Designing a minibinder for a LytTR family regulator

The target is a LytTR family transcriptional regulator from Bacteroidota.

Target sequence: MEESPNNTLKPIVLKTSVGFIFYDYIEVIMCCADGNNTIVFTTLKESSVKILHRISYIEKKYQNEKFLRCHKSYMINLVYLEKLLVKTHQAQLKGGYTVPLSNDCWRKLRNLTETSI

Starting binder: MSPEFARTLDEFAERLEPALERLQERTGYRFRIEIVARPGDRIIITVYLITADGGGGRYRAFLPFPLRRSNIDEVVRRVIEAAERLIREKRQ

Predicted complex (target, then binder):
Amino acid sequence: MEESPNNTLKPIVLKTSVGFIFYDYIEVIMCCADGNNTIVFTTLKESSVKILHRISYIEKKYQNEKFLRCHKSYMINLVYLEKLLVKTHQAQLKGGYTVPLSNDCWRKLRNLTETSI
Amino acid sequence: MSPEFARTLDEFAERLEPALERLQERTGYRFRIEIVARPGDRIIITVYLITADGGGGRYRAFLPFPLRRSNIDEVVRRVIEAAERLIREKRQ
Repeated sequence: MEESPNNTLKPIVLKTSVGFIFYDYIEVIMCCADGNNTIVFTTLKESSVKILHRISYIEKKYQNEKFLRCHKSYMINLVYLEKLLVKTHQAQLKGGYTVPLSNDCWRKLRNLTETSI
Repeated sequence: MSPEFARTLDEFAERLEPALERLQERTGYRFRIEIVARPGDRIIITVYLITADGGGGRYRAFLPFPLRRSNIDEVVRRVIEAAERLIREKRQ
């Protein structure tokens, strides 16, 4: 129903053990599954935040063409994609993060980068 | 966290999210918001104005009452007011 391509105006709302954090889309670099919880890595220095959502919840609510589930354990924000590592099928992100990509995501990202001018 | 309070937190977030989205669309400013709302404790609202240079500032308010379903709209108003205050201070 809500299919606006401009998801960057929606805050990313994440429940913590004591309340909430509302992040702007541009502040989230990636998410990593941690059992029933998710660890969110942000552009804020010294900041990863454990949130009380499974990564699949975040995927269902917030995934779009630029913020996507790229692996069973990871979501990444393509705004921060720096390069694709061909030998290992990994994405290297701003902040020094290297994330594995599922085969489907690898092919998707290779196609996007090859057709981008 | 009790199921009842978890539902209260969820309802609060559901009301704040569109209010924040409307403010950001209307003004062009973007915010990060942190809410601390332990059951039975005062509410702590921290609002950060996001700018490219990091100099947007922050505003923190302490509400001397716990979050309840009956006061959600008031707490949402207080968060939006804090954000609007940051906009005014940035423009000075």

All structures and binding outcomes here come from computation, not measurement.

Problem. True or false: L9M, R30I and I33P together barely alter the starting binder's predicted binding.

Solution. False; it deteriorates sharply, and the mutant cannot be placed reliably. The binder's L9 rested against target F20, R30 formed a salt bridge with target D24, and I33 paired backbones with target F22. Isoleucine cannot form that bridge and proline lacks a backbone NH, so either might contribute.

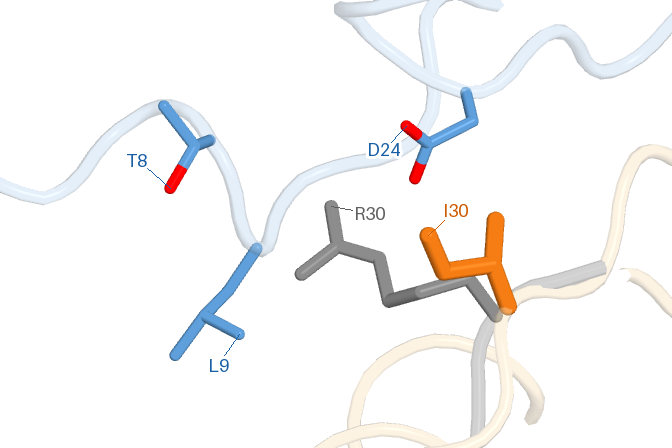
R30I near target T8, L9 and D24, with the old side chain gray, the new one orange and target residues blue. The close-ups each come from a single predicted structure, whose polar contacts are dashed; the description keeps to bonds found in a majority of the models.

Problem. If we make E34V, A37S and I50N, do we lose affinity?

Solution. Yes, predicted affinity falls. On the binder's first strand, V34 still touches target I21 and S37 keeps the backbone bond to target V18. Loop residue 50 trades packing against target D24 and E27 for a hydrogen bond to E27, possibly a poor exchange.

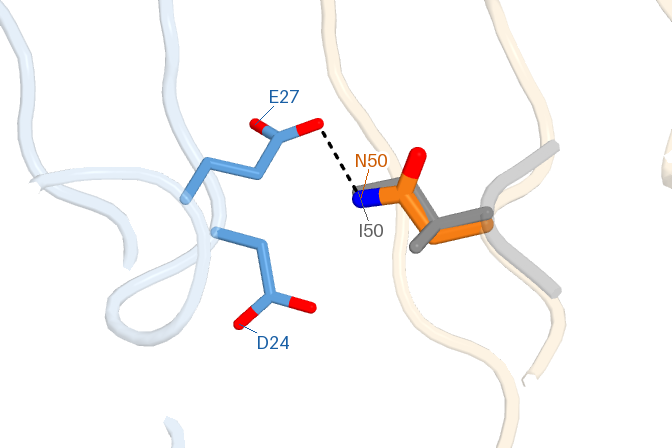
I50N beside target D24 and E27.

Problem. Should the combination D10E, Q24H and R32E be avoided?

Solution. Yes, predicted binding drops steeply, leaving no dependable pose. The binder's D10 paired with target K15, and Q24 hydrogen-bonded to the backbone of target L9. R32 lay against target Y23 and L44 and bridged to E27, which would probably repel a glutamate.

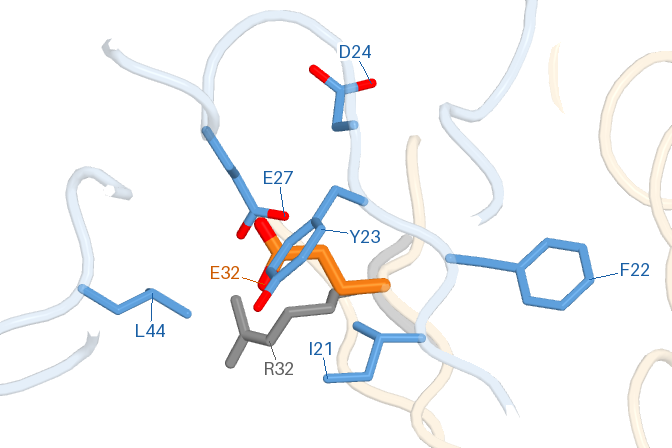
R32E among target Y23, E27 and L44.

Problem. Would the E25R, R30Q, A37P mutant bind less well than the starting design?

Solution. No, it is predicted to bind far better and becomes the current lead. R25, on the first helix, makes a new contact with target L9. Q30 still touches target D24 but gives up the salt bridge and a hydrogen bond to target T8. P37 packs against target V18 in place of a backbone bond, while the binder's A13 gains contact with target F22, and I35 with both F20 and F22. The added packing may outweigh the lost bonds, though no single change can be credited.

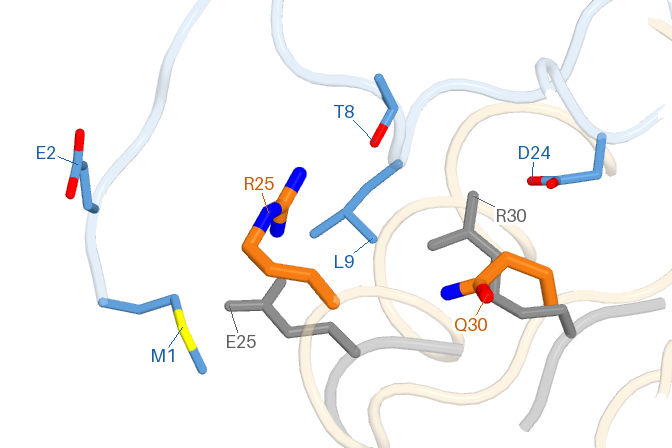
R30Q and E25R near target T8, L9 and D24.

Problem. True or false: against the current lead, D10V, E21K and R32H make little predicted difference.

Solution. False; modelled binding is much weaker and the pose uncertain. Valine cannot pair with target K15, and histidine is a short, mostly neutral partner for target E27. Lysine also brings positive charge to where the binder's E21 met target K10 and P11.

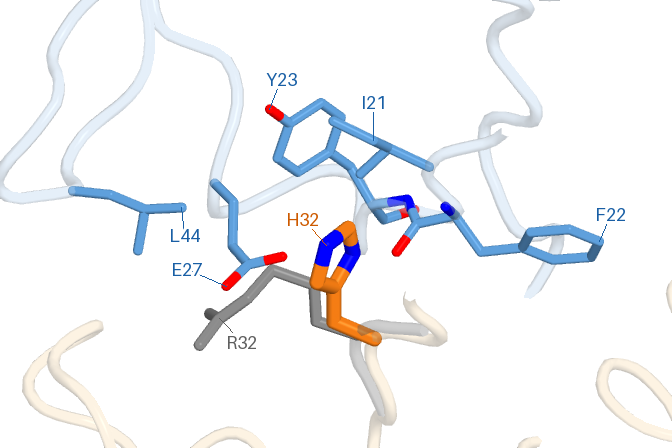
R32H near target Y23, E27 and L44.

Problem. Do we lose affinity with L16I, R32Y and I35T?

Solution. Yes, heavily, according to a prediction that finds no convincing arrangement. The binder's L16 touched target F22, and I35 covered both F20 and F22. Smaller, polar threonine probably suits those rings poorly, and tyrosine has no charge to offer target E27.

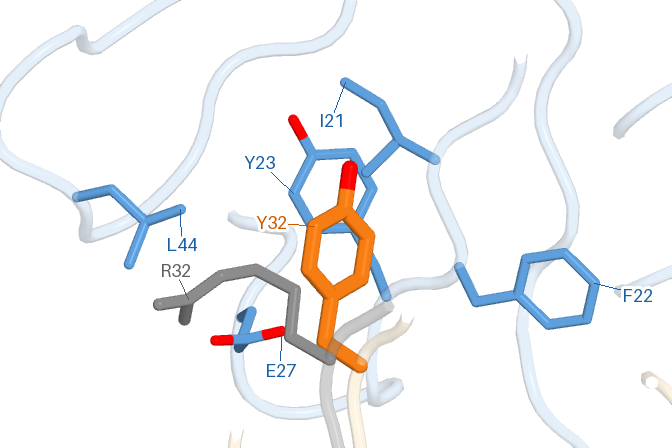
R32Y beside target Y23, E27 and L44.

Problem. Should we steer clear of E17V, Q24N and I35K together?

Solution. Yes, computed binding falls a long way, with no trustworthy pose. The helix residue E17 bridged to target K61, which valine cannot do. Shorter N24 may not reach the backbone of target L9, and K35 would bring a charge to the target's aromatic patch.

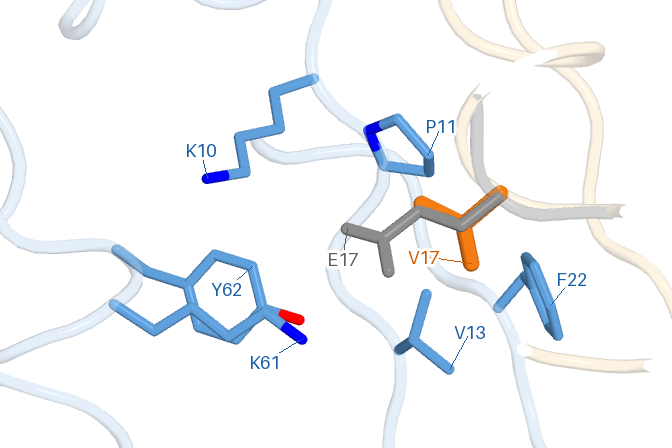
E17V near target V13 and K61.

Problem. Would the Q30R, I44D, I50V mutant bind less well than the current lead?

Solution. No, it is expected to bind better, and it takes over as the lead, retaining R25 and P37. R30 restores the salt bridge to target D24, a plausible source of the gain. V50 preserves the packing against target D24 and E27. Position 44, on the binder's second strand, makes no lasting target contact before or after.

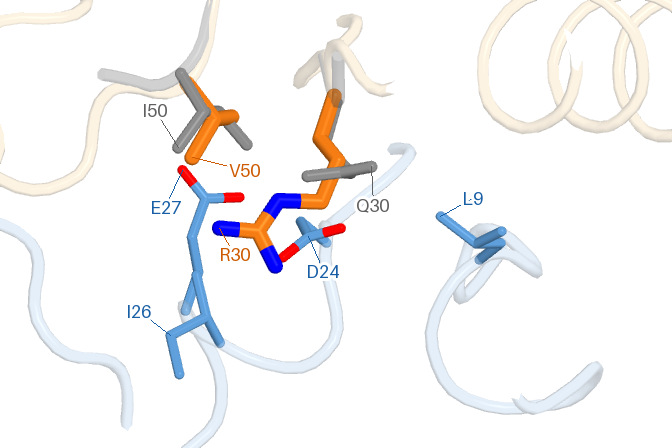
Q30R and I50V beside target D24 and E27.

Problem. True or false: E21D, F31H and R32Y leave the current lead's predicted binding about the same.

Solution. False; it worsens greatly, and the binder's position is unresolved. Aspartate shortens the side chain that reached target K10 and P11, while the binder's F31 only grazed target F22, Y23 and D24. Giving up R32's bridge to target E27 is again a suspect.

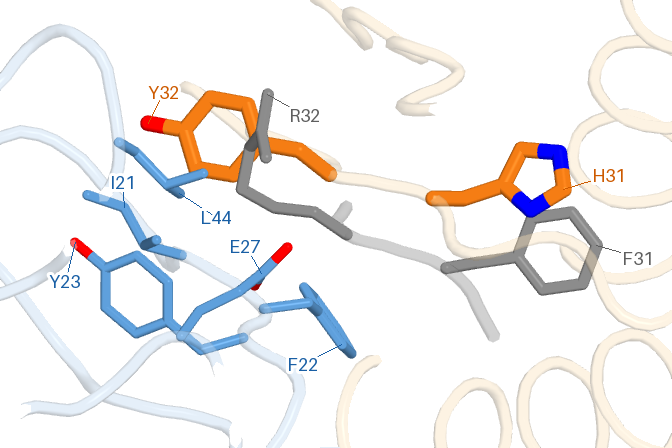
R32Y and F31H near target F22, Y23 and E27.

Problem. If we make E17M, I35R and P37M, does affinity suffer?

Solution. Yes, predicted affinity falls sharply. The binder shifts, and M17 meets target P11, F22 and D24 instead of V13 and K61. R35 loses the backbone bond to target F20, M37 only skims target V18, and the binder's D10 switches from target K15 to K61. Arginine may fit the aromatic patch too poorly to hold the strand in place.

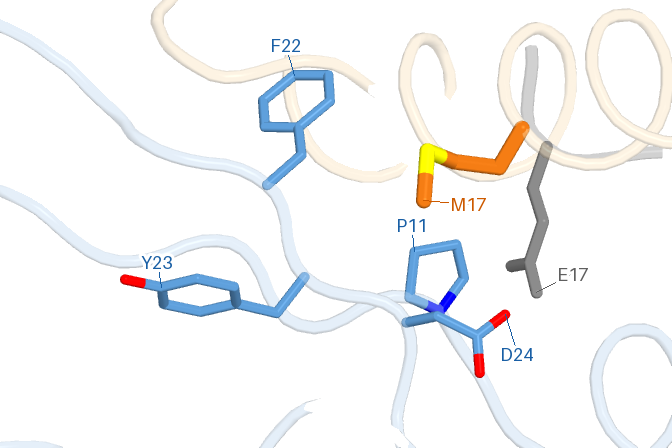
E17M beside target P11, F22 and D24.

Problem. Should D10A, I33V and I35N be avoided as a set?

Solution. Yes, modelled binding drops greatly, and no clear pose emerges. Alanine cannot bridge to target K15. Both isoleucines paired backbones with the target's strand and covered its phenylalanines, so smaller valine and polar asparagine probably leave F20 and F22 less well buried.

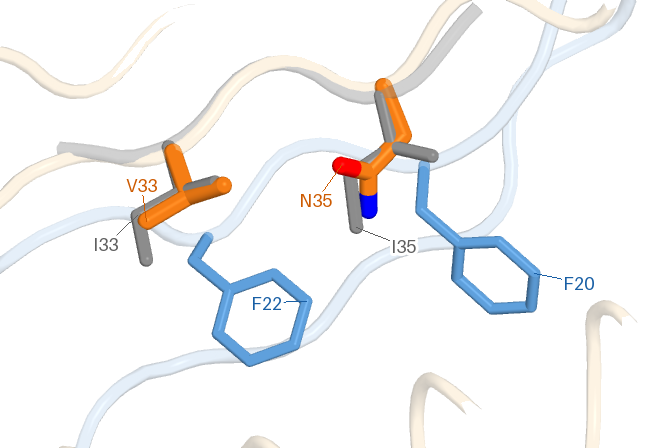
I35N and I33V beside target F20 and F22.

Problem. Would the Q24N, R30V, E34D mutant be a weaker binder than the current lead?

Solution. Yes, far weaker in the prediction, which cannot settle on a pose. The binder's E34 hardly touched the target. Likelier causes are the shorter reach of N24 toward target L9 and valine's inability to pair with target D24.

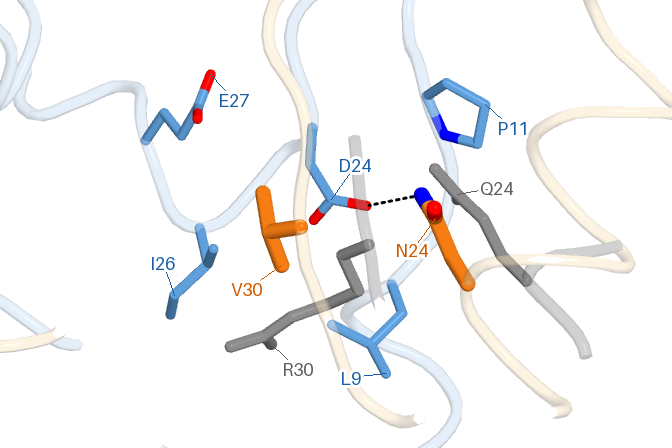
R30V and Q24N near target L9 and D24.

Problem. True or false: L16W, R30L and R32Y have little effect on predicted binding.

Solution. False; it deteriorates badly, with no credible placement. Both arginines that paired with target D24 and E27 are gone, and tryptophan adds considerable bulk where the binder's L16 met target F22. Their separate effects are unknown.

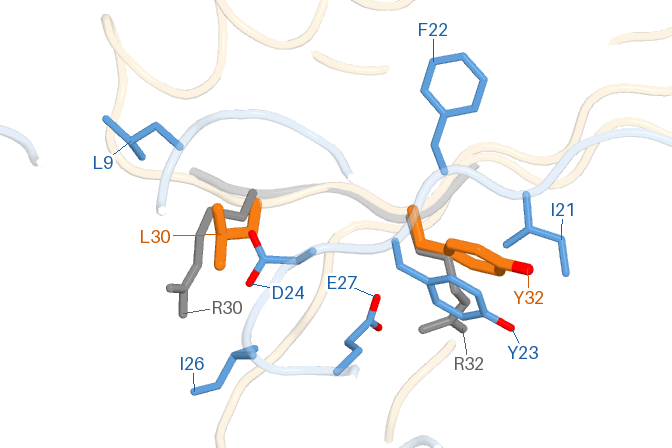
R32Y and R30L near target Y23, D24 and E27.

Problem. Do A13L, R25K and R30Y cost us affinity?

Solution. Yes, the predicted loss is large. L13 still contacts target F20 and F22, but K25 leaves target L9, and Y30 touches target L9 and D24 without a salt bridge. The helix also loses its bridges to target K15 and K61, perhaps because the larger L13 nudges it aside.

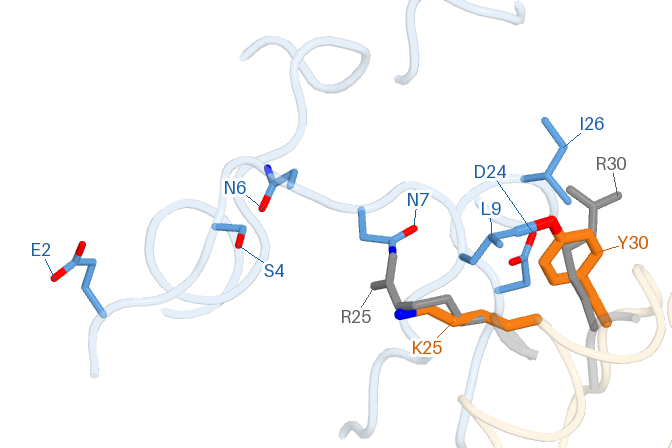
R30Y and R25K near target N7, L9 and D24.

Problem. Is the set A13W, I33L and P37W one to avoid?

Solution. Yes, computed binding drops severely and the pose is in doubt. Tryptophans may crowd the places where the binder's small A13 met target F20 and F22 and P37 met target V18. Leucine also reshapes the strand's contact with target F22.

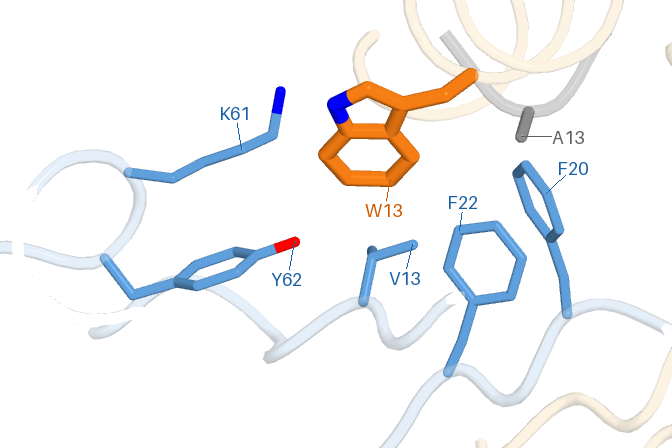
A13W near target V13, F20 and F22.

Problem. Would the L9I, V36P, P37V mutant bind less well than the current lead?

Solution. Yes, it is predicted to bind much less well. I9 still touches target F20, and V37 regains the backbone bond to target V18, but the binder's I35 stops packing against target F20 and F22. P36, which only brushes the target, may distort the strand next to I35.

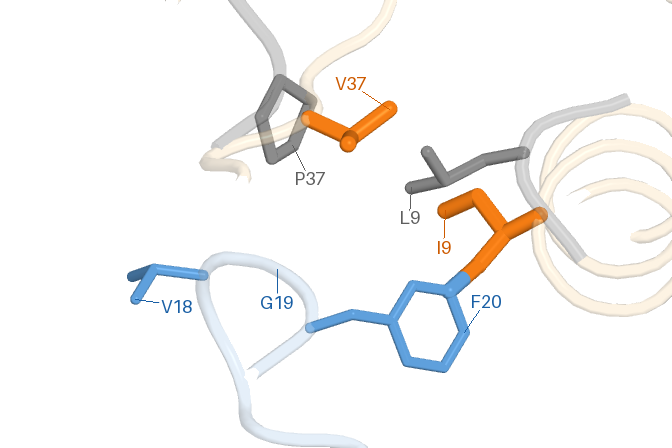
P37V and L9I near target V18 and F20.

Problem. True or false: E17F, L20E and Q24M hardly affect predicted binding.

Solution. False; it weakens greatly and the binder moves. F17 contacts target K10, P11 and V13 but cannot bridge to K61. E20 sets a charge against nonpolar target P11, and M24 loses the hydrogen bond to target L9. The helix thus gives up two polar links, which may explain the shift.

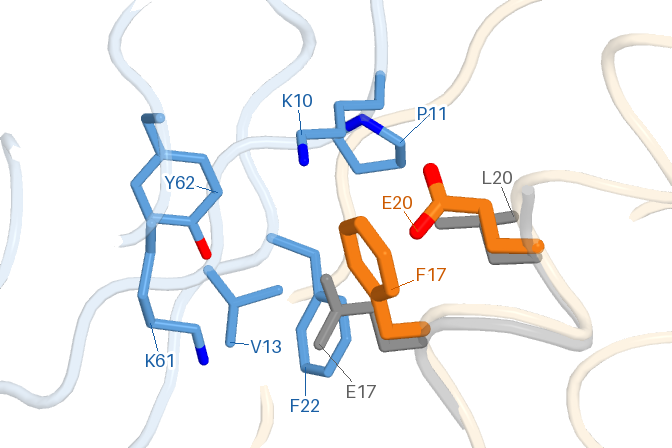
E17F and L20E near target P11, V13 and K61.

Problem. If we make L9N, R30K and F31I, do we lose affinity?

Solution. Yes, predicted affinity falls substantially, although K30 keeps the salt bridge to target D24. Polar N9 scarcely reaches target F20, I31 only grazes target F22, and the binder's P37 loses target V18. Reduced nonpolar packing is a plausible cause.

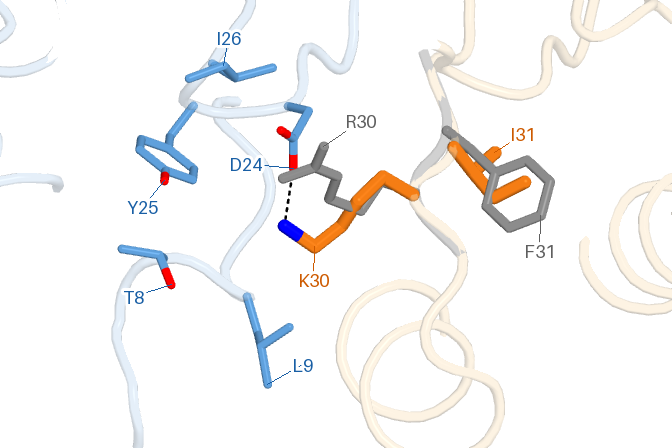
R30K and F31I near target L9 and D24.

The best design overall is the Q30R, I44D, I50V mutant, predicted to bind far better than the start through a confidently modelled interface. Its net changes are E25R, A37P, I44D and I50V.

Final binder: MSPEFARTLDEFAERLEPALERLQRRTGYRFRIEIVPRPGDRIDITVYLVTADGGGGRYRAFLPFPLRRSNIDEVVRRVIEAAERLIREKRQ

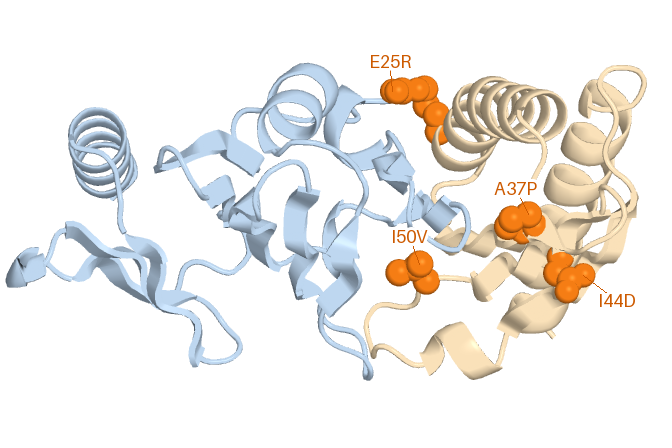
The final complex, with the target pale blue, the binder pale orange and side chains that differ from the start as orange spheres.

The predictions favor a binder that pairs a strand with the target's backbone at F20 and F22 and covers both rings with nonpolar side chains: I33 and I35 on the strand, and L9, a small A13 and L16 on the helix. Further packing comes from binder L20 and E21 on target P11, R25 on target L9, P37 on target V18, and V50 on target D24 and E27.

Around this core, they favor acidic D10 and E17 facing target K15 and K61, arginines at 30 and 32 facing target D24 and E27, and Q24 reaching the backbone of target L9. They argue against polar or charged residues at 35, replacing R32, bulk at 13, nonpolar residues at 17 or 30, and proline at 33 or 36. Every mutant combined several changes, so each single-position preference remains an inference.